# Edits to a nanobody against a Chlamydia aldolase

The target is a probable dihydroneopterin aldolase from Chlamydia pneumoniae.

Target sequence: MIAIERYQLIISKFRMWLFLGCSVEERHFKQPVLISVTFSYNEVPSACLSDKLSDACCYLEVTSLIEEIANTKPYALIEHLANELFDSLVISFGDKASKIDLEVEKERPPVPNLLNPIKFTISKELCPSPVLSA

Starting nanobody sequence: QVQLQESGGGLVQPGGSLRLSCAASGFDFSDYSMSWVRQAPGEGREWVSTILRILNKTYYADSVEGRFTIARDNVKNTLYLLMDSLKSDDTAVYYCARGTFQELQSGNAYWGQGTQVTVSS

Predicted complex (target, then binder):
Amino acid sequence: MIAIERYQLIISKFRMWLFLGCSVEERHFKQPVLISVTFSYNEVPSACLSDKLSDACCYLEVTSLIEEIANTKPYALIEHLANELFDSLVISFGDKASKIDLEVEKERPPVPNLLNPIKFTISKELCPSPVLSA
Amino acid sequence: QVQLQESGGGLVQPGGSLRLSCAASGFDFSDYSMSWVRQAPGEGREWVSTILRILNKTYYADSVEGRFTIARDNVKNTLYLLMDSLKSDDTAVYYCARGTFQELQSGNAYWGQGTQVTVSS
Repeated sequence: MIAIERYQLIISKFRMWLFLGCSVEERHFKQPVLISVTFSYNEVPSACLSDKLSDACCYLEVTSLIEEIANTKPYALIEHLANELFDSLVISFGDKASKIDLEVEKERPPVPNLLNPIKFTISKELCPSPVLSA
Repeated sequence: QVQLQESGGGLVQPGGSLRLSCAASGFDFSDYSMSWVRQAPGEGREWVSTILRILNKTYYADSVEGRFTIARDNVKNTLYLLMDSLKSDDTAVYYCARGTFQELQSGNAYWGQGTQVTVSS
């Protein structure tokens, strides 16, 4: 009877070719790293009502930020890359969403017999807790 | 044309400090991420530090973190590297570069002429 509306903007599997890894040999050649971001909203986003680009999280701005952070240094671990990406996403877009989820994956992990990418995820609620003391 | 001119290098004793400067011209300085790279005698290039155009966020190689500080002045179009607690291993030619680590490694960055830093007793 009661419907719960959930709103999300999903940027899925943005591929970066990066010098990344723990060994000098692994970092010598670029490898594909996939980066996914989900912005979640607790209420209808303004862009749903206004049809104005200025009211949306611009995916070109999001992917540009991802590229700049990912390109900055020779990351050894996807965990550290994920942390640097996530901190920057919160600073730049944290006032526009109720939750941000980030996934970073090594598309071609150098692990024998591993069939799927290795992934690291970070998730954070950005809204204040509901007021319960009244 | 993109021009980058480093200065401030010199001879310093171990434990000493130097401030490097890089004057930039020929492009909109505030629109670009900037890096310092160094090359010791007989060695390849080593990325030292980057300051991003977005958020002015700073990144450092493990070998210099905690000792070096990158900064920029977008009014003067100048990039800085404040080097503290210098070691003999820091002896190198230091280059200012327009770009990030991935661009530097790919050969797609613009470089300055370099300034020599020598750390010896």

The site is largely helical. The target's Ser64, Leu65, Glu68, Ile69, Asn71 and Thr72 lie along a helix that leads into a loop bearing Lys73 and Pro74. Another helix supplies Glu84, Ser88 and Ile91, while Phe19 and Lys30 sit in loops. Numbering is sequential along each chain and follows no antibody scheme. Every structure and binding outcome here is computed rather than measured. Each mutant is compared with the parent sequence, meaning the best design so far.

1. Glutamine 102 to serine alters a CDR3 residue that touches target Leu18, Phe19 and Asn71 and hydrogen-bonds to the backbones of Phe19 and Asn71. The edit has no appreciable predicted effect and is not kept. The mutant cannot be placed reliably on the target, so its contacts are unknown.

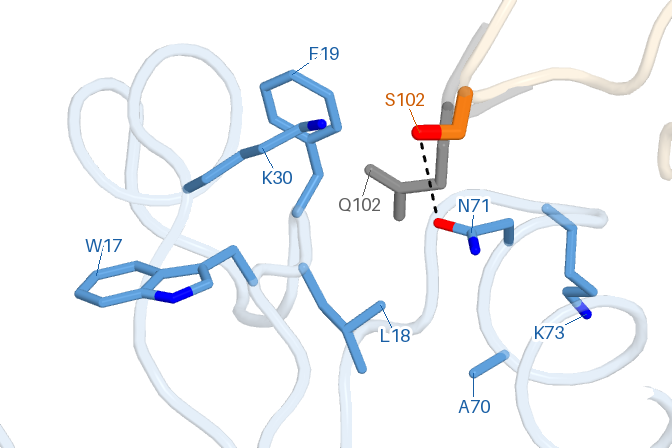
Glutamine 102 (gray) to serine (orange), with target residues including Leu18, Phe19 and Asn71 in blue. The close-ups each come from a single predicted structure, whose polar contacts are dashed; the description keeps to bonds found in a majority of the models.

2. Arginine 53 to histidine replaces a CDR2 residue that forms a salt bridge and a backbone hydrogen bond with target Glu68. Predicted binding deteriorates, and arginine stays. The pose is uncertain, but the shorter, mostly neutral histidine may give up the charge pairing without compensation.

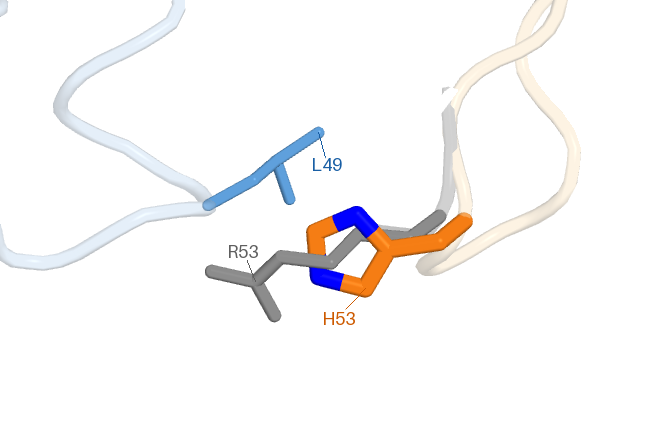
Arginine 53 to histidine, with the parent binder overlaid on the mutant's pose and target Leu49 drawn.

3. Leucine 52 to proline changes a CDR2 residue lying against target Glu68 and Thr72. The variant is predicted to be affinity-enhancing and becomes the parent sequence. Pro52 touches Glu68, binder Thr50 gains a hydrogen bond to the Thr72 backbone, and binder Leu55 leaves target Ile91. Proline may hold the loop in a shape suited to the helix.

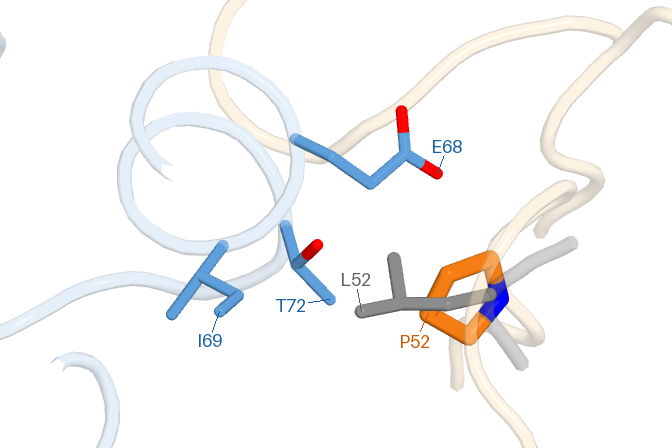
Leucine 52 to proline, beside target Glu68, Ile69 and Thr72.

4. Glutamine 102 to methionine removes the amide that hydrogen-bonds to the backbone of target Phe19. The prediction is affinity-neutral, and glutamine stays. Met102 reaches target Lys30 and binder Pro52 meets target Thr72, but binder Thr50, Phe101 and Ser106 lose hydrogen bonds. Added packing plausibly offsets the lost polar contacts.

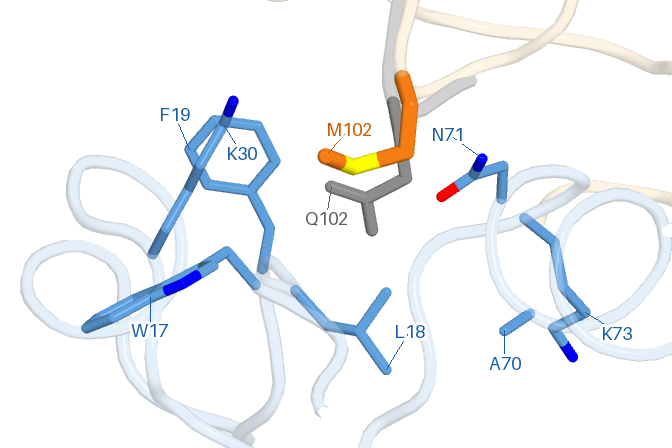
Glutamine 102 to methionine, among target Leu18, Phe19, Lys30 and Asn71.

5. Phenylalanine 101 to methionine alters a CDR3 residue that rests on target Lys73 and Pro74 and pairs its backbone with those of Asn71 and Thr72. The edit is computed to be strongly unfavorable and is dropped. No dependable pose emerges; a flexible chain may be a poor substitute for the flat ring.

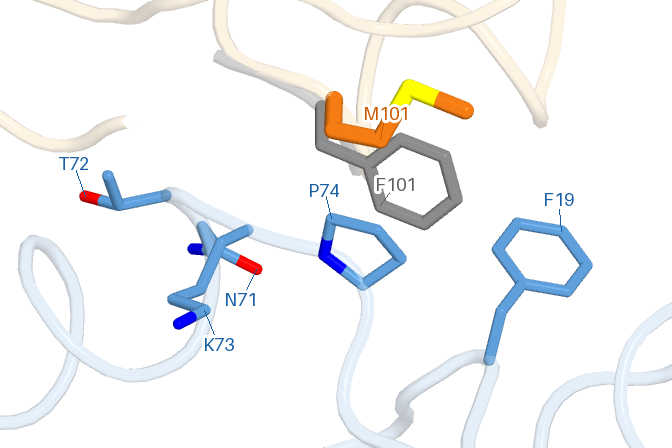
Phenylalanine 101 to methionine, near target Phe19, Lys73 and Pro74.

6. Phenylalanine 101 to histidine puts a smaller, polar ring in place of the one against target Lys73 and Pro74. Modelled binding weakens, and phenylalanine stays. The new contacts are uncertain, but a milder loss than with methionine suggests that ring shape matters alongside hydrophobicity.

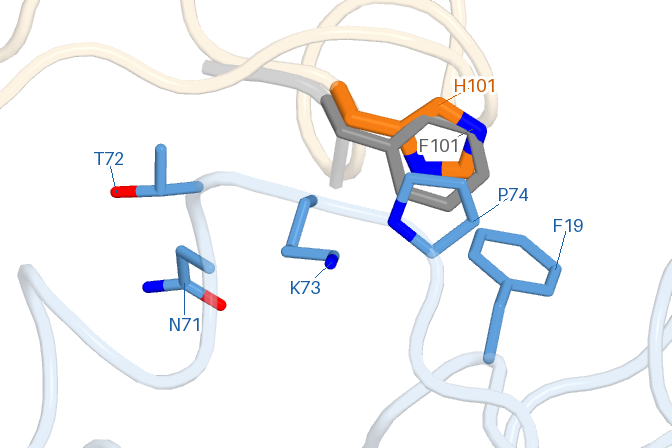
Phenylalanine 101 to histidine, near target Phe19, Lys73 and Pro74.

7. Glutamine 102 to serine, now in the presence of Pro52, shortens the residue touching target Leu18, Phe19 and Asn71. This variant is predicted to be slightly affinity-enhancing and is carried forward. Ser102 gives up Leu18 and the bond to Phe19 but adds hydrogen bonds to the side chain and backbone of Asn71. Given mutant 1, this small benefit may depend on the rest of the binder.

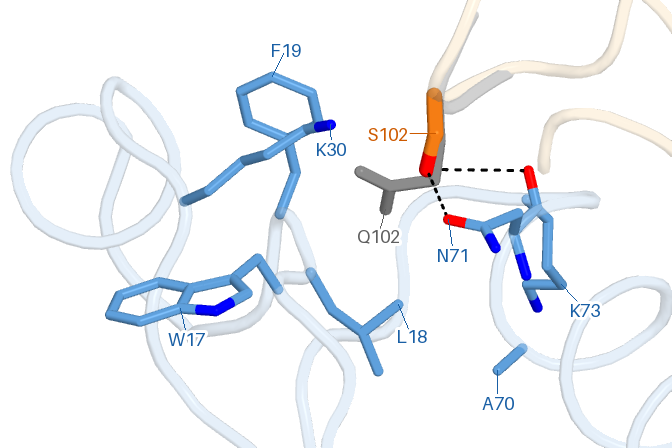
Glutamine 102 to serine, among target Leu18, Phe19 and Asn71.

8. Arginine 53 to tyrosine exchanges the salt-bridge partner of target Glu68 for a neutral aromatic residue. The prediction is affinity-enhancing, and the edit joins the parent sequence. Tyr53 lies against Glu68, which binder Pro52 no longer touches, and binder Leu55 gains target Ile69. A broad ring, larger than histidine's, may serve this spot better than charge pairing does.

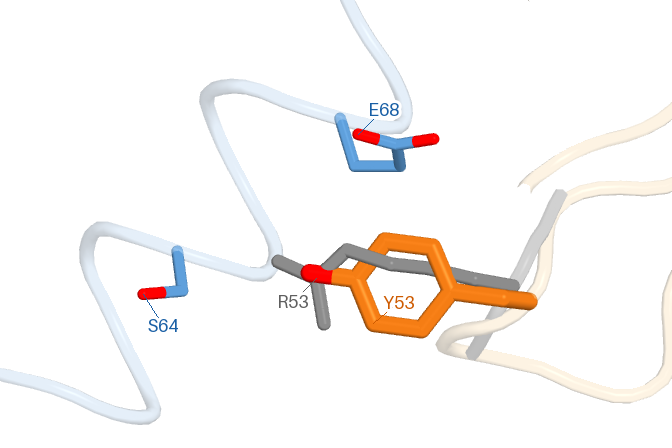
Arginine 53 to tyrosine, beside target Ser64 and Glu68.

9. Glutamine 105 to serine shortens a CDR3 residue that leans on target Phe19. The modelled effect is unfavorable, so glutamine stays. Ser105 still touches Phe19, but binder Ser102 no longer does, and binder Leu55 loses target Ile69 and Ile91. Although binder Pro52 gains target Thr72, these scattered changes suggest a less snug seating.

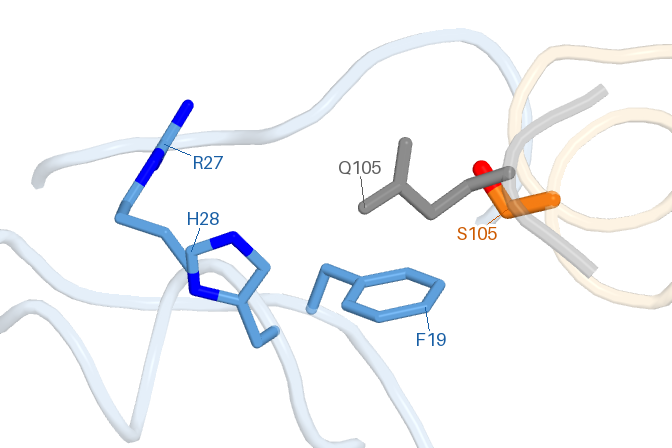
Glutamine 105 to serine, with target Phe19, Arg27 and His28.

10. Serine 106 to valine changes a CDR3 residue that only grazes target Phe19 and Lys30. Predicted binding remains comparable, and serine is retained. Val106 makes fuller contact with Phe19, probably too peripheral to matter much.

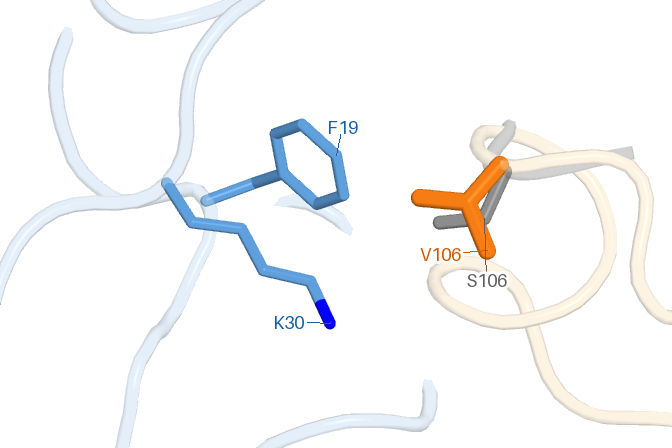
Serine 106 to valine, with target Phe19 and Lys30.

11. Serine 33 to asparagine enlarges a CDR1 residue hydrogen-bonded to target Glu68. The variant is computed to be sharply affinity-lowering and is discarded. Asn33 still makes that bond, but binder Tyr53 loses Glu68 and binder Ile54 loses target Ser64 and Leu65. The extra bulk may push CDR2 away from the helix.

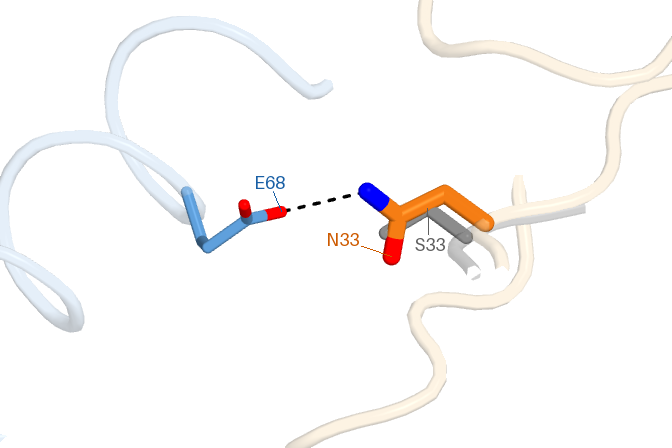
Serine 33 to asparagine, beside target Glu68.

12. Threonine 100 to tyrosine replaces a CDR3 residue that sits against target Asn71 and Thr72 and hydrogen-bonds to the Asn71 backbone. The prediction is strongly affinity-reducing, and threonine stays. No trustworthy pose is available, though the ring may be too large for so close an approach to the helix.

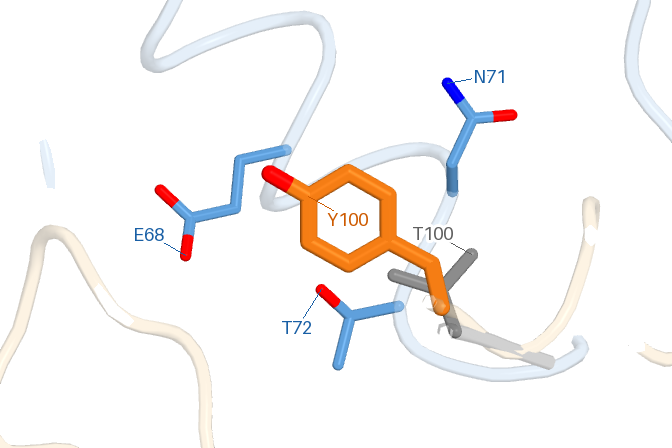
Threonine 100 to tyrosine, near target Glu68, Asn71 and Thr72.

13. Tyrosine 59 to serine shortens a CDR2 residue that spans target Ile69, Thr72 and Lys73 and hydrogen-bonds to Glu84. The edit is predicted to be highly unfavorable and is not kept. Ser59 touches Lys73 and bonds to the Thr72 backbone but loses Ile69 and Glu84. Binder Pro52 and Lys57 gain contacts while Ile54 and Leu55 lose some. A small hydroxyl residue apparently cannot replace tyrosine's surface and reach.

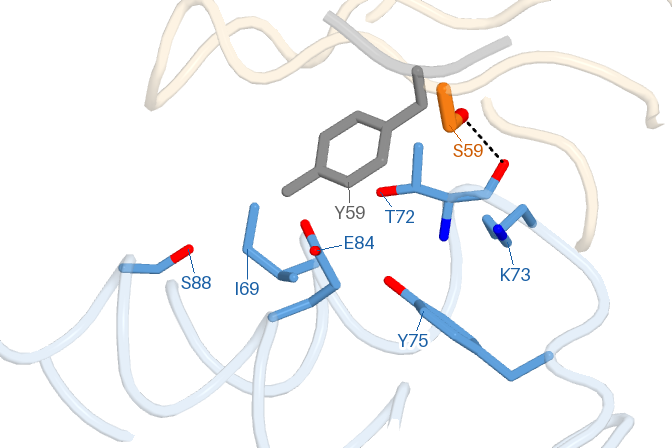
Tyrosine 59 to serine, among target Ile69, Thr72, Lys73 and Glu84.

14. Serine 33 to glycine removes the side chain at a position hydrogen-bonded to target Glu68. Computed binding deteriorates, and serine stays. Gly33 scarcely reaches Glu68, and binder Leu55 loses target Ile69 and Ile91. New Glu68 contacts from binder Pro52 and Tyr53 seem insufficient to make up for these losses.

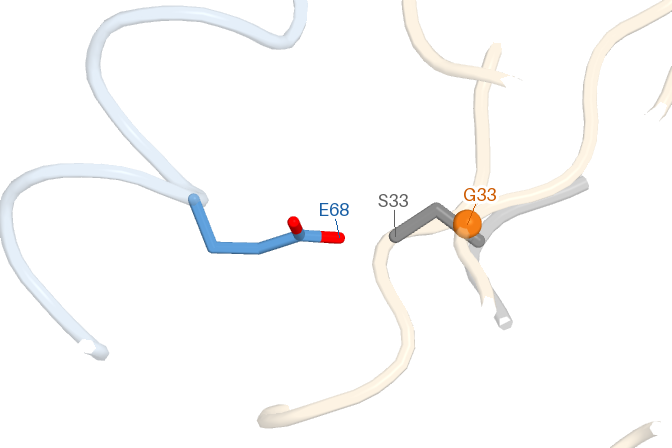
Serine 33 to glycine, beside target Glu68.

15. Proline 52 to lysine puts a long, charged side chain where the binder now touches target Ile69. The variant is modelled as strongly affinity-lowering and is dropped. Its placement is unresolved, but lysine may both loosen the loop and bring charge against a nonpolar surface.

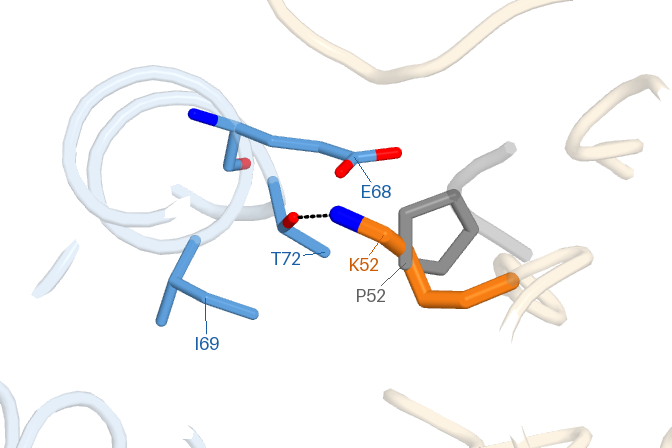
Proline 52 to lysine, near target Glu68, Ile69 and Thr72.

16. Tyrosine 53 to serine removes the ring lying against target Glu68. The prediction is affinity-reducing, so tyrosine stays. Ser53 hydrogen-bonds to Glu68 through both side chain and backbone, yet binder Ile54 loses target Ser64 and Glu68, and binder Leu55 loses target Ile69. Broad packing appears to be worth more here than added hydrogen bonds.

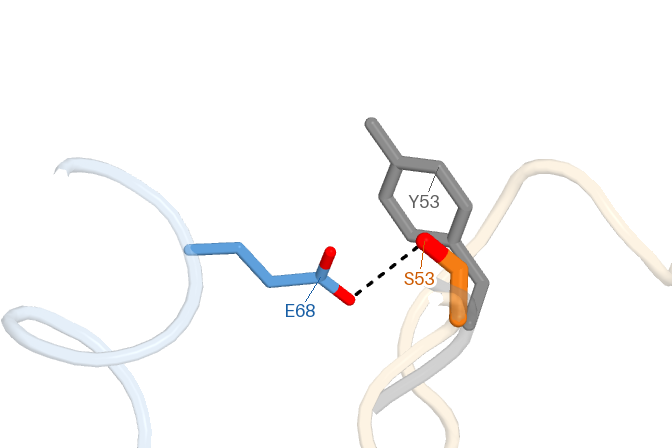
Tyrosine 53 to serine, beside target Glu68.

17. Leucine 55 to isoleucine moves the branch point of a CDR2 residue touching target Leu65, Ile69, Ser88 and Ile91. The edit has essentially no predicted effect, and leucine is retained. Ile55 loses Ile69, while binder Lys57 gains a salt bridge with target Asp87 and binder Tyr59 a hydrogen bond to Ser88. These changes may roughly cancel.

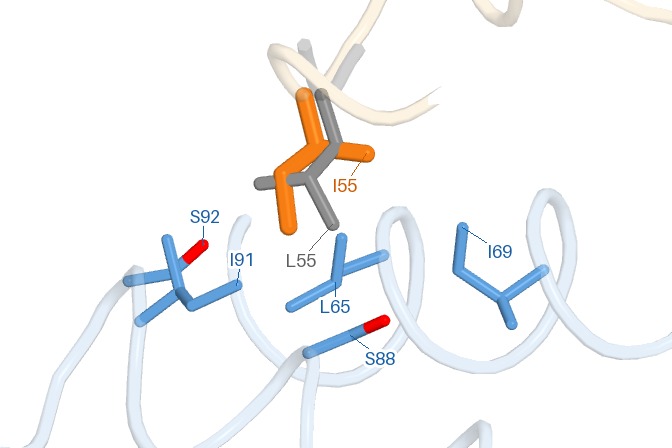
Leucine 55 to isoleucine, among target Leu65, Ile69, Ser88 and Ile91.

The best design overall is mutant 8, which combines leucine 52 to proline, glutamine 102 to serine and arginine 53 to tyrosine. It is predicted to bind far better than the starting nanobody, with moderate confidence in the modelled interface.

Final sequence: QVQLQESGGGLVQPGGSLRLSCAASGFDFSDYSMSWVRQAPGEGREWVSTIPYILNKTYYADSVEGRFTIARDNVKNTLYLLMDSLKSDDTAVYYCARGTFSELQSGNAYWGQGTQVTVSS

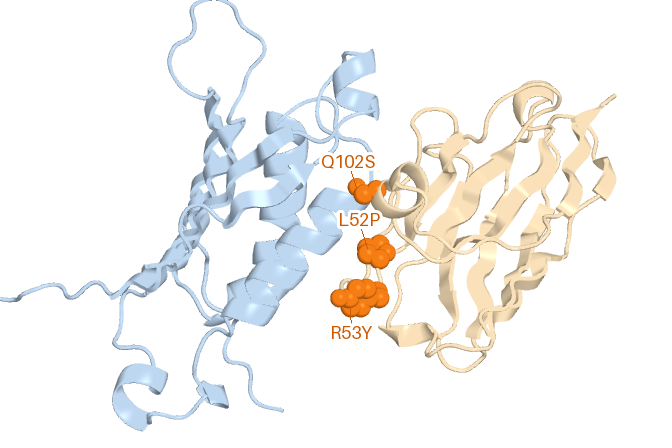
The final complex, with the target pale blue, the binder pale orange and the side chains that differ from the start as orange spheres.

The predictions favor a binder that fits closely along the target from Glu68 to Pro74. Around target Glu68 and Ile69, they prefer a small hydroxyl residue at binder position 33, a compact, rigid proline at 52 and a broad tyrosine ring at 53. Binder Tyr59 supplies aromatic surface and the reach to target Glu84. In CDR3, they favor compact threonine at 100, a hydrophobic ring at 101 and glutamine over serine at 105. Binder Trp47, Thr50, Ile54 and Lys57 also line the interface, but no edit tests them.

Binder positions 55, 102 and 106 tolerate the substitutions tried, with a slight predicted preference for serine at 102. The changes the predictions most disfavor are added bulk at 33 or 100, lysine at 52, and loss of the ring at 59 or 101. At 53 and 59, trading a large packing surface for new hydrogen bonds is also predicted to weaken binding.